User: The target is a Uma2 family endonuclease from Nocardioidaceae: METMTLSRADVIVREGPYTRAERDALPDDGRRHELLDGVLVMSPAPSIRHQRIVFRLAVTLDAAAPKTHIVLVAPTDVTLGPTTVLEPDVLVGRRTDFTEIDLPTAPLLAVEVLSPSTRLFDLGRKKELLAEAGCPSYWTIDPTRPELTVWQLTDGQYVAAEVVGPDDTWTATAPYPVTITPRDLLDD
The starting design is a 64-residue minibinder: MTEEERAEDRKQAFIILQELYAKIGDDEPDDMAEVLRIFEAVNDGDETALDQARDLYARYKARH

Predicted complex (target, then binder):
């Protein structure tokens, strides 16, 4: 296998505090630059497999989306404050909430496909920040199972409302009706 | 302990754990297992998790 496995050492974390303007001034280094309440996280480019999963999920979500909703993939800035800018792998928002360049409020759905380099951010601080911003539904996908965990915002905190196994077919009610079977996101 | 203090402790614990997660190599699986265990403790609301993260960090630095 010649594919370079993205190691945890490829993520750069700088405690800051950094602002969106300071993030935007950084040189283009091929990394994704996110701000987690002032902490700058610079993530490596995702693997081709990760990108295929993102693409298939986005197509599934977009095919089911009402005309009032937009499905986008990273890089798309979700600007939650002067020191918090996230770029979920997939997001759904109301068309009227977007500016020309960003989504300046919580999305209706954020999705992260877990990778070794970013797993702790997705299951830790990033999840907390999405909950604080009021994002009603957060999905994490473990591509090694594959498995989809549905985090539903309840009383200000995410609870794992569903854990969808590889061969289970599940129909979401949020952000809108859409049917997911996690193995279908992997073209194996 | 106030909720503000608990929230700050979680933030500090996550920062330490994420730094260790980025630095610990594949040849150190016991250290990585401990990072992941402490990470779960933070998410479970264990108020000692920050102290555990700091202790692991100190032990890691002593070996490196």
């Amino acid at each position: 296998m010649e594919t370079m496995t993205l190691s945890r050492a490829d993520v750069i974390v700088r405690e800051g505090p950094y602002t969106r303007a300071e993030r935007d001034a950084l040189p283009d280094d091929g990394r994704r630059h996110e701000l987690l309440d002032g902490v700058l996280v610079m993530s490596p480019a995702p693997s081709i497999r990760h990108q295929r999963i993102v693409f298939r999920l986005a197509v599934t979500l977009d095919a089911a989306a009402p005309k009032t909703h937009i499905v986008l993939v990273a890089p798309t800035d979700v600007t939650l404050g002067p020191t918090t800018v996230l770029e979920p792998d997939v997001l759904v928002g109301r068309r009227t909430d977007f500016t020309e360049i960003d989504l300046p409020t919580a999305p209706l759905l954020a999705v992260e496909v877990l990778s070794p380099s970013t797993r702790l951010f997705d299951l830790g601080r990033k999840k907390e920040l999405l909950a604080e911003a009021g994002c009603p539904s957060y999905w994490t996908i473990d591509p090694t199972r594959p498995e989809l965990t549905v985090w539903q915002l309840t009383d200000g905190q995410y609870v794992a409302a569903e854990v969808v196994g590889p061969d289970d077919t599940w129909t979401a009610t949020a952000p809108y009706p859409v049917t997911i079977t996690p193995r279908d996101l992997l073209d194996d | 302990m106030t909720e503000e203090e608990r929230a700050e402790d979680r933030k500090q614990a996550f920062i330490i754990l994420q730094e260790l997660y980025a630095k610990i190599g594949d040849d150190e699986p016991d250290d990585m297992a401990e990072v992941l265990r402490i990470f779960e403790a933070v998410n479970d609301g264990d108020e000692t998790a920050l102290d555990q993260a700091r202790d692991l960090y100190a032990r890691y630095k002593a070996r490196h």
Where do they meet?

Expert: The binder's first two helices rest against the target helix spanning Leu120 to Glu128, and against target loops carrying Arg8, Glu15, Asp37 and Pro116. Every structure and outcome here is predicted, not measured. Each step swaps binder residues in the template, the best design so far.

User: In helix 1, Tyr21 contacts target Arg8, Pro116 and Leu120. Would binding suffer with p.Tyr21Pro?

Expert: Yes, predicted binding suffers, and no reliable complex emerges. Proline removes the aromatic ring and, lacking a backbone amide hydrogen, probably distorts the helix.

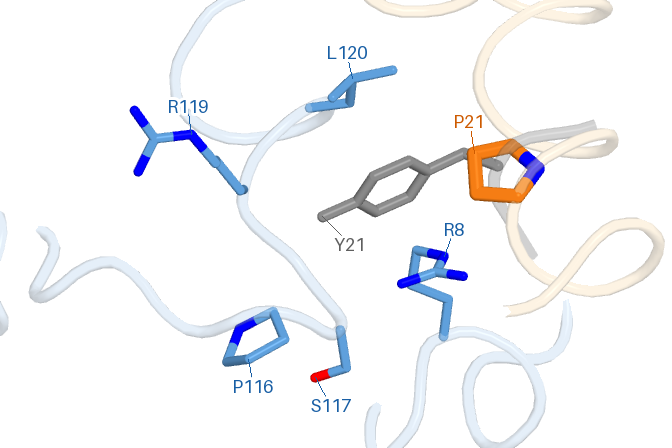
The swap p.Tyr21Pro is overlaid on the template's pose, old side chain gray and new orange, with target residues including Arg8, Pro116 and Leu120 in blue. Here and below, any dashes link polar atoms that lie close in one sampled model; the discussion ignores those that don't recur across predictions.

User: Ile15 touches target Glu15, and Gln18 target Leu120 and Phe121. What does p.Ile15His + p.Gln18Trp do to complex formation?

Expert: It is predicted to be disfavoured, with the binder's placement uncertain. Tryptophan may be too bulky here, though histidine could also contribute.

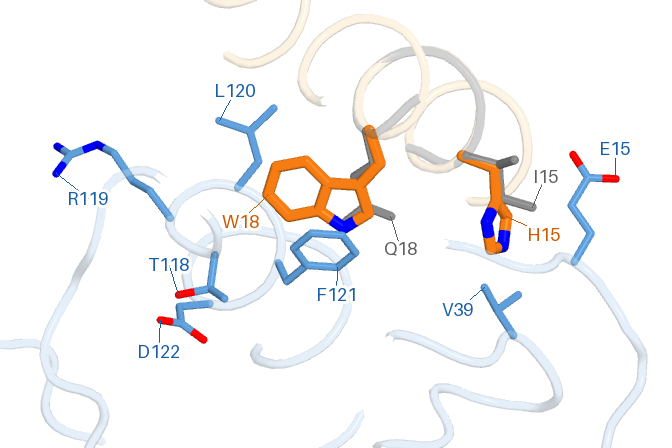
Overlay of p.Ile15His + p.Gln18Trp on the template's pose, near target Glu15, Leu120 and Phe121.

User: Phe14 lies against target Gly124, Arg125 and Glu128, and Glu19 near target Glu15. Is p.Phe14Tyr + p.Glu19Val favourable or unfavourable?

Expert: Favourable in the prediction, so this becomes the template. Tyr14 keeps the same partners, Val19 packs against target Glu15, and Ala22 gains target Val11. Removing repulsion between glutamates is a plausible reason, though neither swap is tested alone.

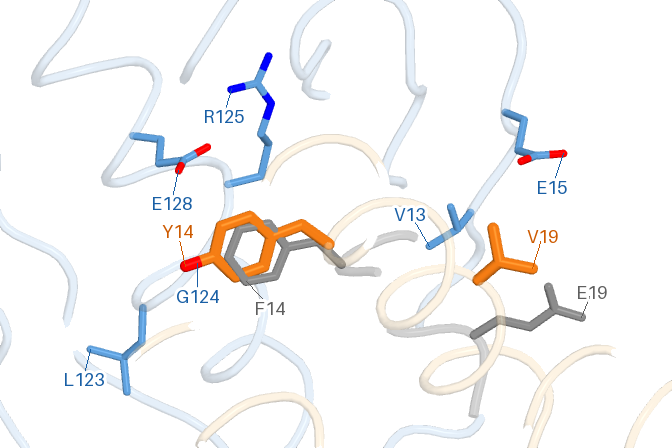
The swaps p.Phe14Tyr + p.Glu19Val, with target Glu15, Gly124, Arg125 and Glu128.

User: Gln18 touches target Leu120 and Phe121, and Ala22 target Val11 and Val13. Would p.Gln18Met + p.Ala22Gly hurt binding?

Expert: No, predicted binding improves greatly, and both swaps join the template. Met18 nestles among target Leu36, Val39, Phe121 and Arg125, while Gly22 only grazes target Arg8 and Val13. Binder Lys11 trades its salt bridge to target Asp37 for packing. Flexible, nonpolar methionine probably suits this largely hydrophobic pocket, and glycine may allow a closer approach.

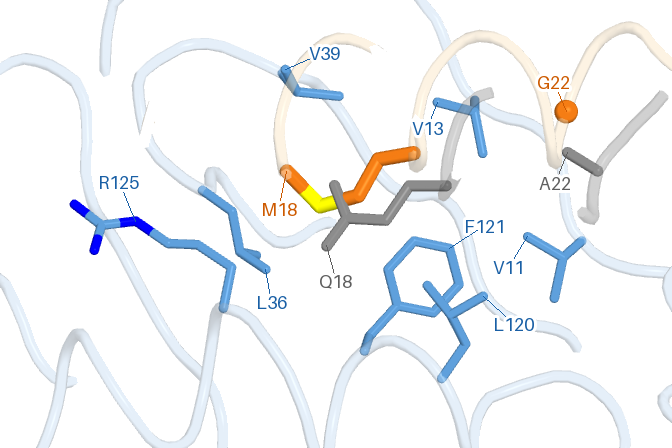
The swaps p.Gln18Met + p.Ala22Gly, with target Val13, Leu36, Val39 and Phe121.

User: Arg10 forms a salt bridge with target Glu128, and Tyr57 in helix 3 brushes target Glu15. How does the complex fare with p.Arg10Glu + p.Tyr57Trp?

Expert: Its formation is predicted to be disfavoured. Neither new residue keeps a consistent target contact. Reversing the charge removes the salt bridge, a likely cost, though tryptophan may share responsibility.

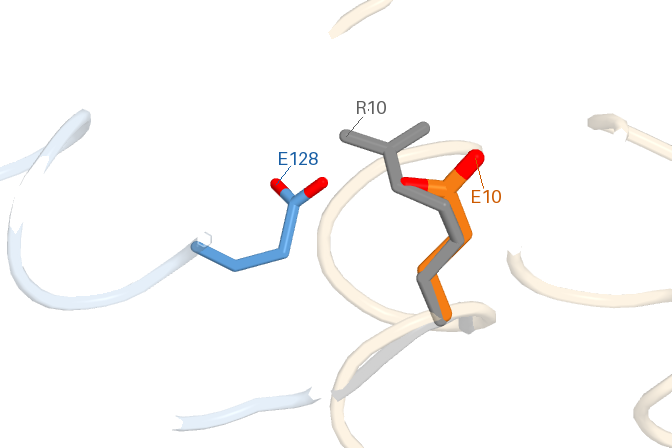
The swap p.Arg10Glu, with target Glu128.

User: Tyr14 lies along the target helix. Tyr21 touches target Arg8, Leu120 and Phe121, and now hydrogen-bonds to the target's Ser117 backbone. Is p.Tyr14Phe + p.Tyr21Glu favourable or unfavourable?

Expert: Strongly unfavourable, as modelled. Phe14 keeps the same partners, but Glu21 retains only target Leu120. That points to position 21, where a carboxylate seems a poor substitute for a broad ring.

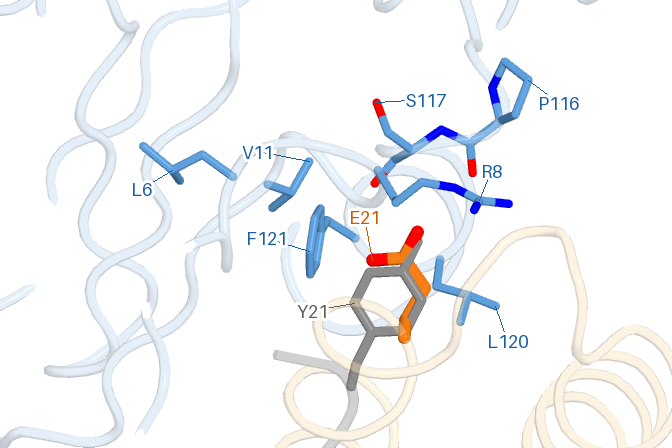
The swap p.Tyr21Glu, with target Arg8, Ser117, Leu120 and Phe121.

User: Ile15 now touches target Asp37 and Val39, while Asp26, in a binder loop, pairs with target Arg8. Would binding suffer with p.Ile15Leu + p.Asp26Val?

Expert: No, it is expected to hold steady, and the template stays. Leu15 still meets target Asp37, while Val26 hardly reaches target Arg8. That salt bridge appears dispensable, perhaps because water competes for it.

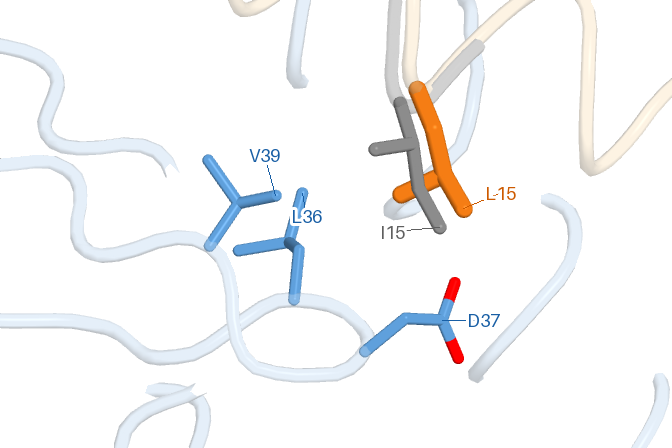
The swap p.Ile15Leu, with target Leu36, Asp37 and Val39.

User: Arg10 and Asp26 bridge to target Glu128 and Arg8, respectively. What is the outlook for p.Arg10Lys + p.Asp26Glu?

Expert: Complex formation is predicted to be essentially unaffected, so neither is kept. Lys10 preserves its salt bridge, suggesting either positive side chain serves. Glu26 shifts to target Leu6 and Ser7, hydrogen-bonding to the latter's backbone.

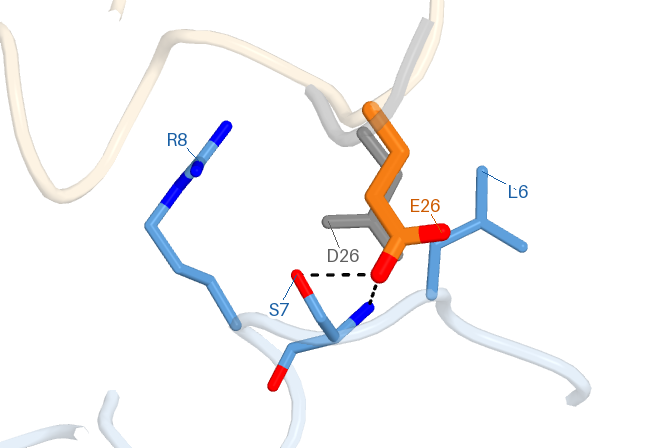
The swap p.Asp26Glu, with target Leu6, Ser7 and Arg8.

User: Loop residue Ile24 hydrogen-bonds through its backbone to target Arg8, and Tyr57 skims target Glu15. Does p.Ile24Gln + p.Tyr57Trp help or hinder?

Expert: It greatly hinders predicted binding. Gln24 rests against target Arg8 without that hydrogen bond, and Trp57 has no lasting target contact. Isoleucine may help shape the loop, but the tryptophan's own effect is unresolved.

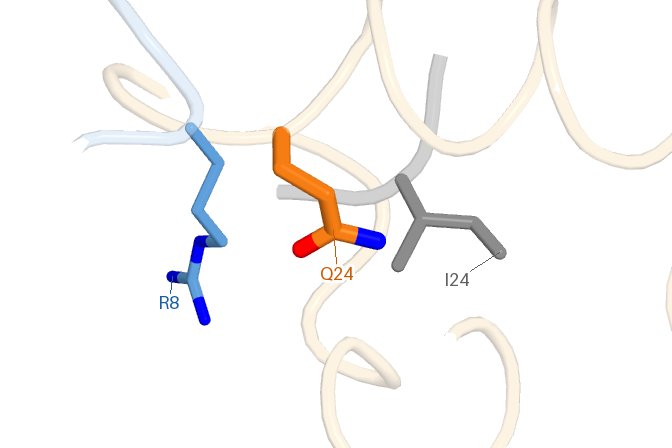
The swap p.Ile24Gln, with target Arg8.

User: Lys11 lies against target Asp37 and Arg125, and Tyr21 against target Arg8, Leu120 and Phe121. Would p.Lys11Asp + p.Tyr21Ile weaken binding?

Expert: Yes, predicted binding falls sharply, with no dependable bound arrangement. Aspartate may repel target Asp37, and isoleucine lacks tyrosine's reach and hydroxyl; either could matter.

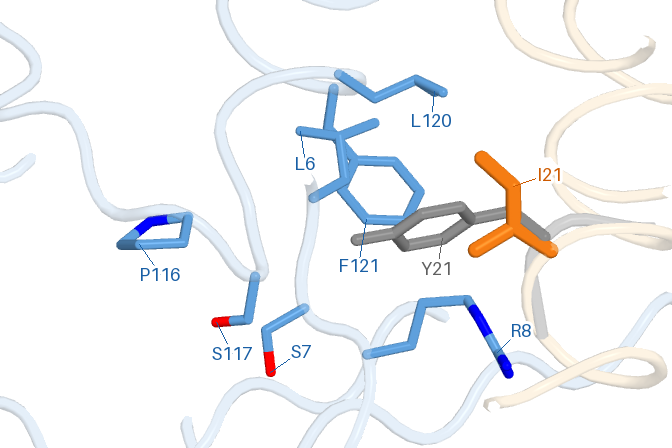
Overlay of p.Tyr21Ile on the template's pose, near target Arg8, Leu120 and Phe121.

User: Ile15 meets target Asp37 and Val39, and Asp26 target Arg8. Predict the effect of p.Ile15Lys + p.Asp26Leu.

Expert: Complex formation is expected to stay about the same, leaving the template unchanged. Lys15 keeps both partners, probably through its hydrocarbon stem, while Leu26 only skims target Leu6, Ser7 and Arg8.

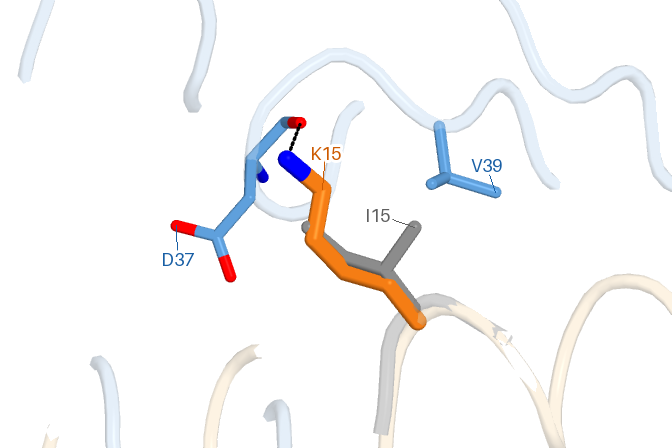
The swap p.Ile15Lys, with target Asp37 and Val39.

User: Gly22 sits just within reach of target Arg8 and Val13. Is p.Gly22Ser favourable or unfavourable?

Expert: Strongly unfavourable, by prediction. Ser22 touches target Val13 and hydrogen-bonds to its backbone, but Ile15 loses target Asp37 and Met18 loses target Arg125. Even a small side chain seems to nudge helix 1 out of place, outweighing the added bond.

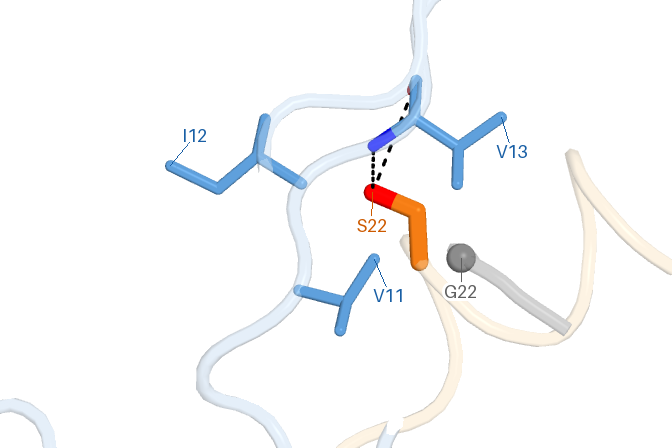
The swap p.Gly22Ser, with target Val11, Ile12 and Val13.

User: Tyr21 spans target Arg8, Ser117, Leu120 and Phe121. Would binding suffer with p.Tyr21Thr?

Expert: Yes, modelled binding weakens. Thr21 keeps its packing and backbone hydrogen bond with target Arg8 but loses the other partners, probably because it is too short to reach them.

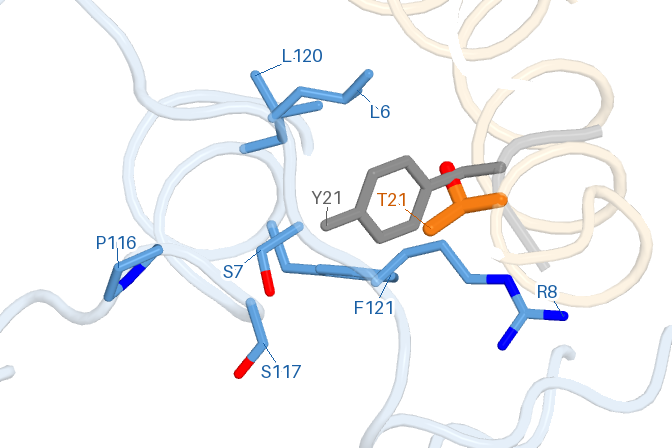
The swap p.Tyr21Thr, with target Arg8, Ser117, Leu120 and Phe121.

User: Asp26 pairs with target Arg8, while Glu40 in helix 2 has no regular target partner. What does p.Asp26Glu + p.Glu40Asp do to complex formation?

Expert: Little change is predicted, so the template stands. Glu26 exchanges the salt bridge for a hydrogen bond to target Ser7, which may compensate, and Asp40 remains unengaged.

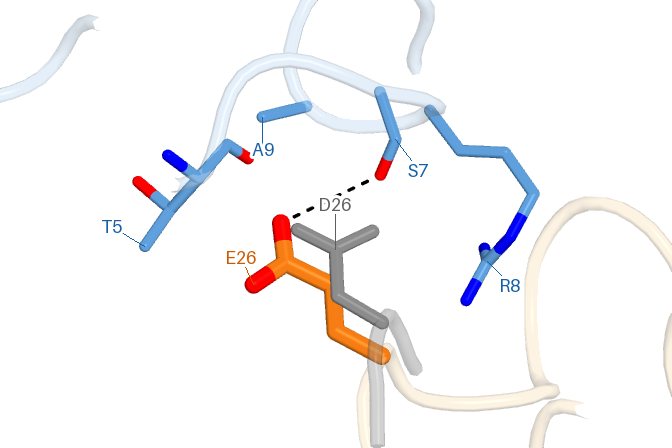
The swap p.Asp26Glu, with target Ser7 and Arg8.

User: Tyr14 covers target Gly124, Arg125 and Glu128, and Met18 occupies the pocket by target Val39 and Phe121. Is p.Tyr14Ala + p.Met18Pro favourable or unfavourable?

Expert: It is computed to be highly unfavourable, and the binder cannot be placed with confidence. Two large packing side chains disappear, and proline probably disrupts the helix too.

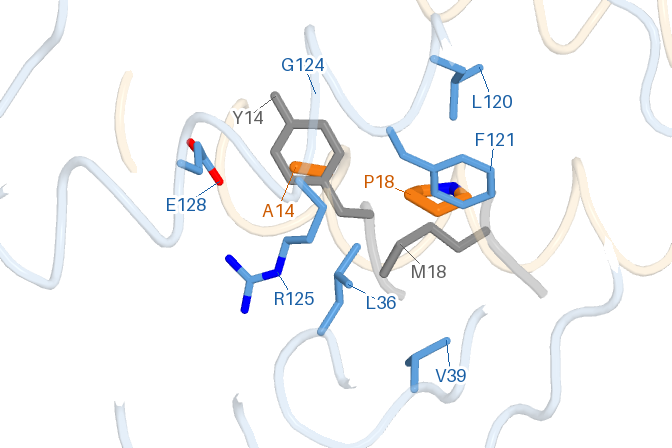
Overlay of p.Tyr14Ala + p.Met18Pro on the template's pose, near target Val39, Phe121 and Arg125.

User: In helix 2, the binder's own Leu36 grazes target Leu120, and Phe39 touches target Leu120 and Gly124. Would p.Leu36Tyr + p.Phe39Leu hurt binding?

Expert: No, predicted binding holds steady, and neither swap is kept. Both new side chains meet target Leu120. Tyrosine's extra packing may offset position 39's lost contact with target Gly124.

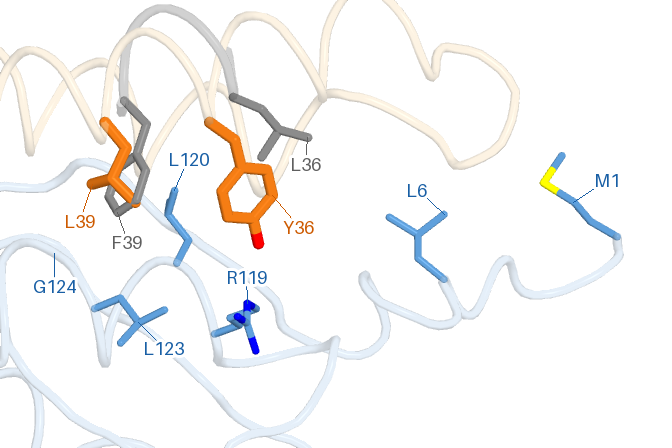
The swaps p.Leu36Tyr + p.Phe39Leu, with target Leu120, Leu123 and Gly124.

User: Lys11 touches target Asp37 and the like-charged target Arg125. How does the complex fare with p.Lys11Ile?

Expert: Its formation is predicted to be strongly disfavoured. Ile11 keeps target Arg125, but positions 11 and 15 both lose target Asp37, and Met18 loses target Leu36. Lysine's length and charge probably hold that target loop close, which seems worth the nearby repulsion.

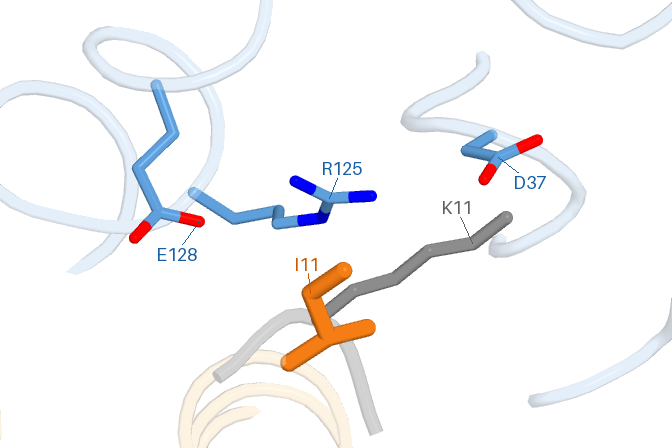
The swap p.Lys11Ile, with target Asp37, Arg125 and Glu128.

User: Phe39 rests on target Leu120 and Gly124. Is p.Phe39His favourable or unfavourable?

Expert: Favourable in the prediction, and it joins the template. His39 no longer packs against target Gly124, but keeps target Leu120 and hydrogen-bonds to its backbone. A ring that can both pack and donate a hydrogen bond likely explains the gain.

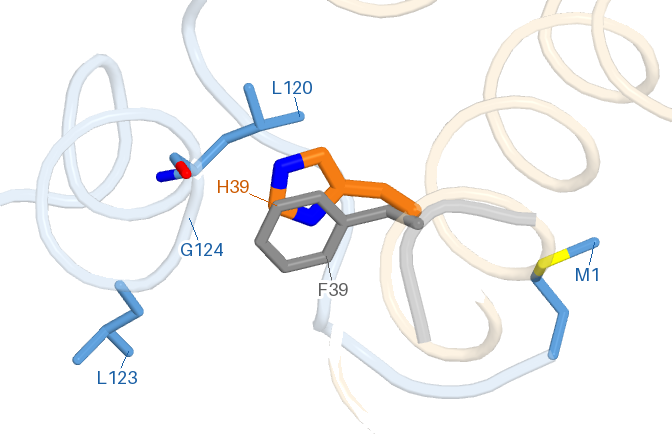
The swap p.Phe39His, with target Leu120, Leu123 and Gly124.

User: Which design ranks best overall?

Expert: The one carrying p.Phe14Tyr + p.Gln18Met + p.Glu19Val + p.Ala22Gly + p.Phe39His. Its predicted binding is far better than the starting design's, and its interface is confidently modelled.
Its sequence is: MTEEERAEDRKQAYIILMVLYGKIGDDEPDDMAEVLRIHEAVNDGDETALDQARDLYARYKARH

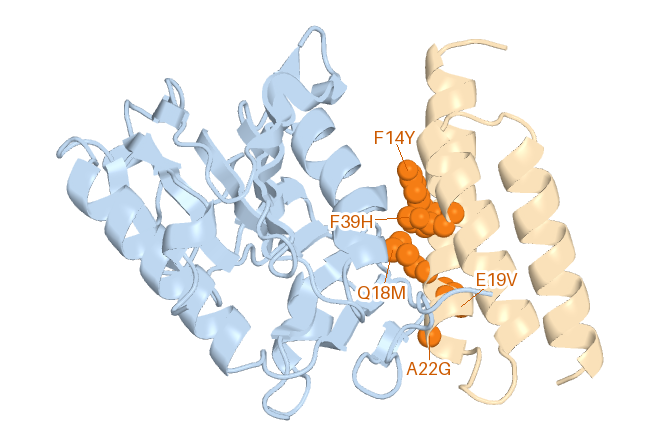
The whole final complex, target pale blue and binder pale orange, with side chains that differ from the start as orange spheres.

User: What does this target want from a binder?

Expert: The predictions favour an interface carried by helix 1: a positive residue at 10 for target Glu128, lysine at 11 beside target Asp37, an aromatic ring at 14 along the target helix, flexible nonpolar methionine at 18 in the pocket, and tyrosine at 21 between target Arg8 and Leu120. They also favour uncharged valine at 19 and glycine at 22. Support comes from Ile24's backbone and Met32 at target Arg8, and from histidine at 39 bonding to the target's Leu120 backbone. Position 26 looks tolerant, and 15 appears to accept leucine or lysine.

They argue against proline in helix 1, acidic side chains facing the target's acidic residues, losing the ring at 21, and adding bulk at 22, even when it brings a hydrogen bond.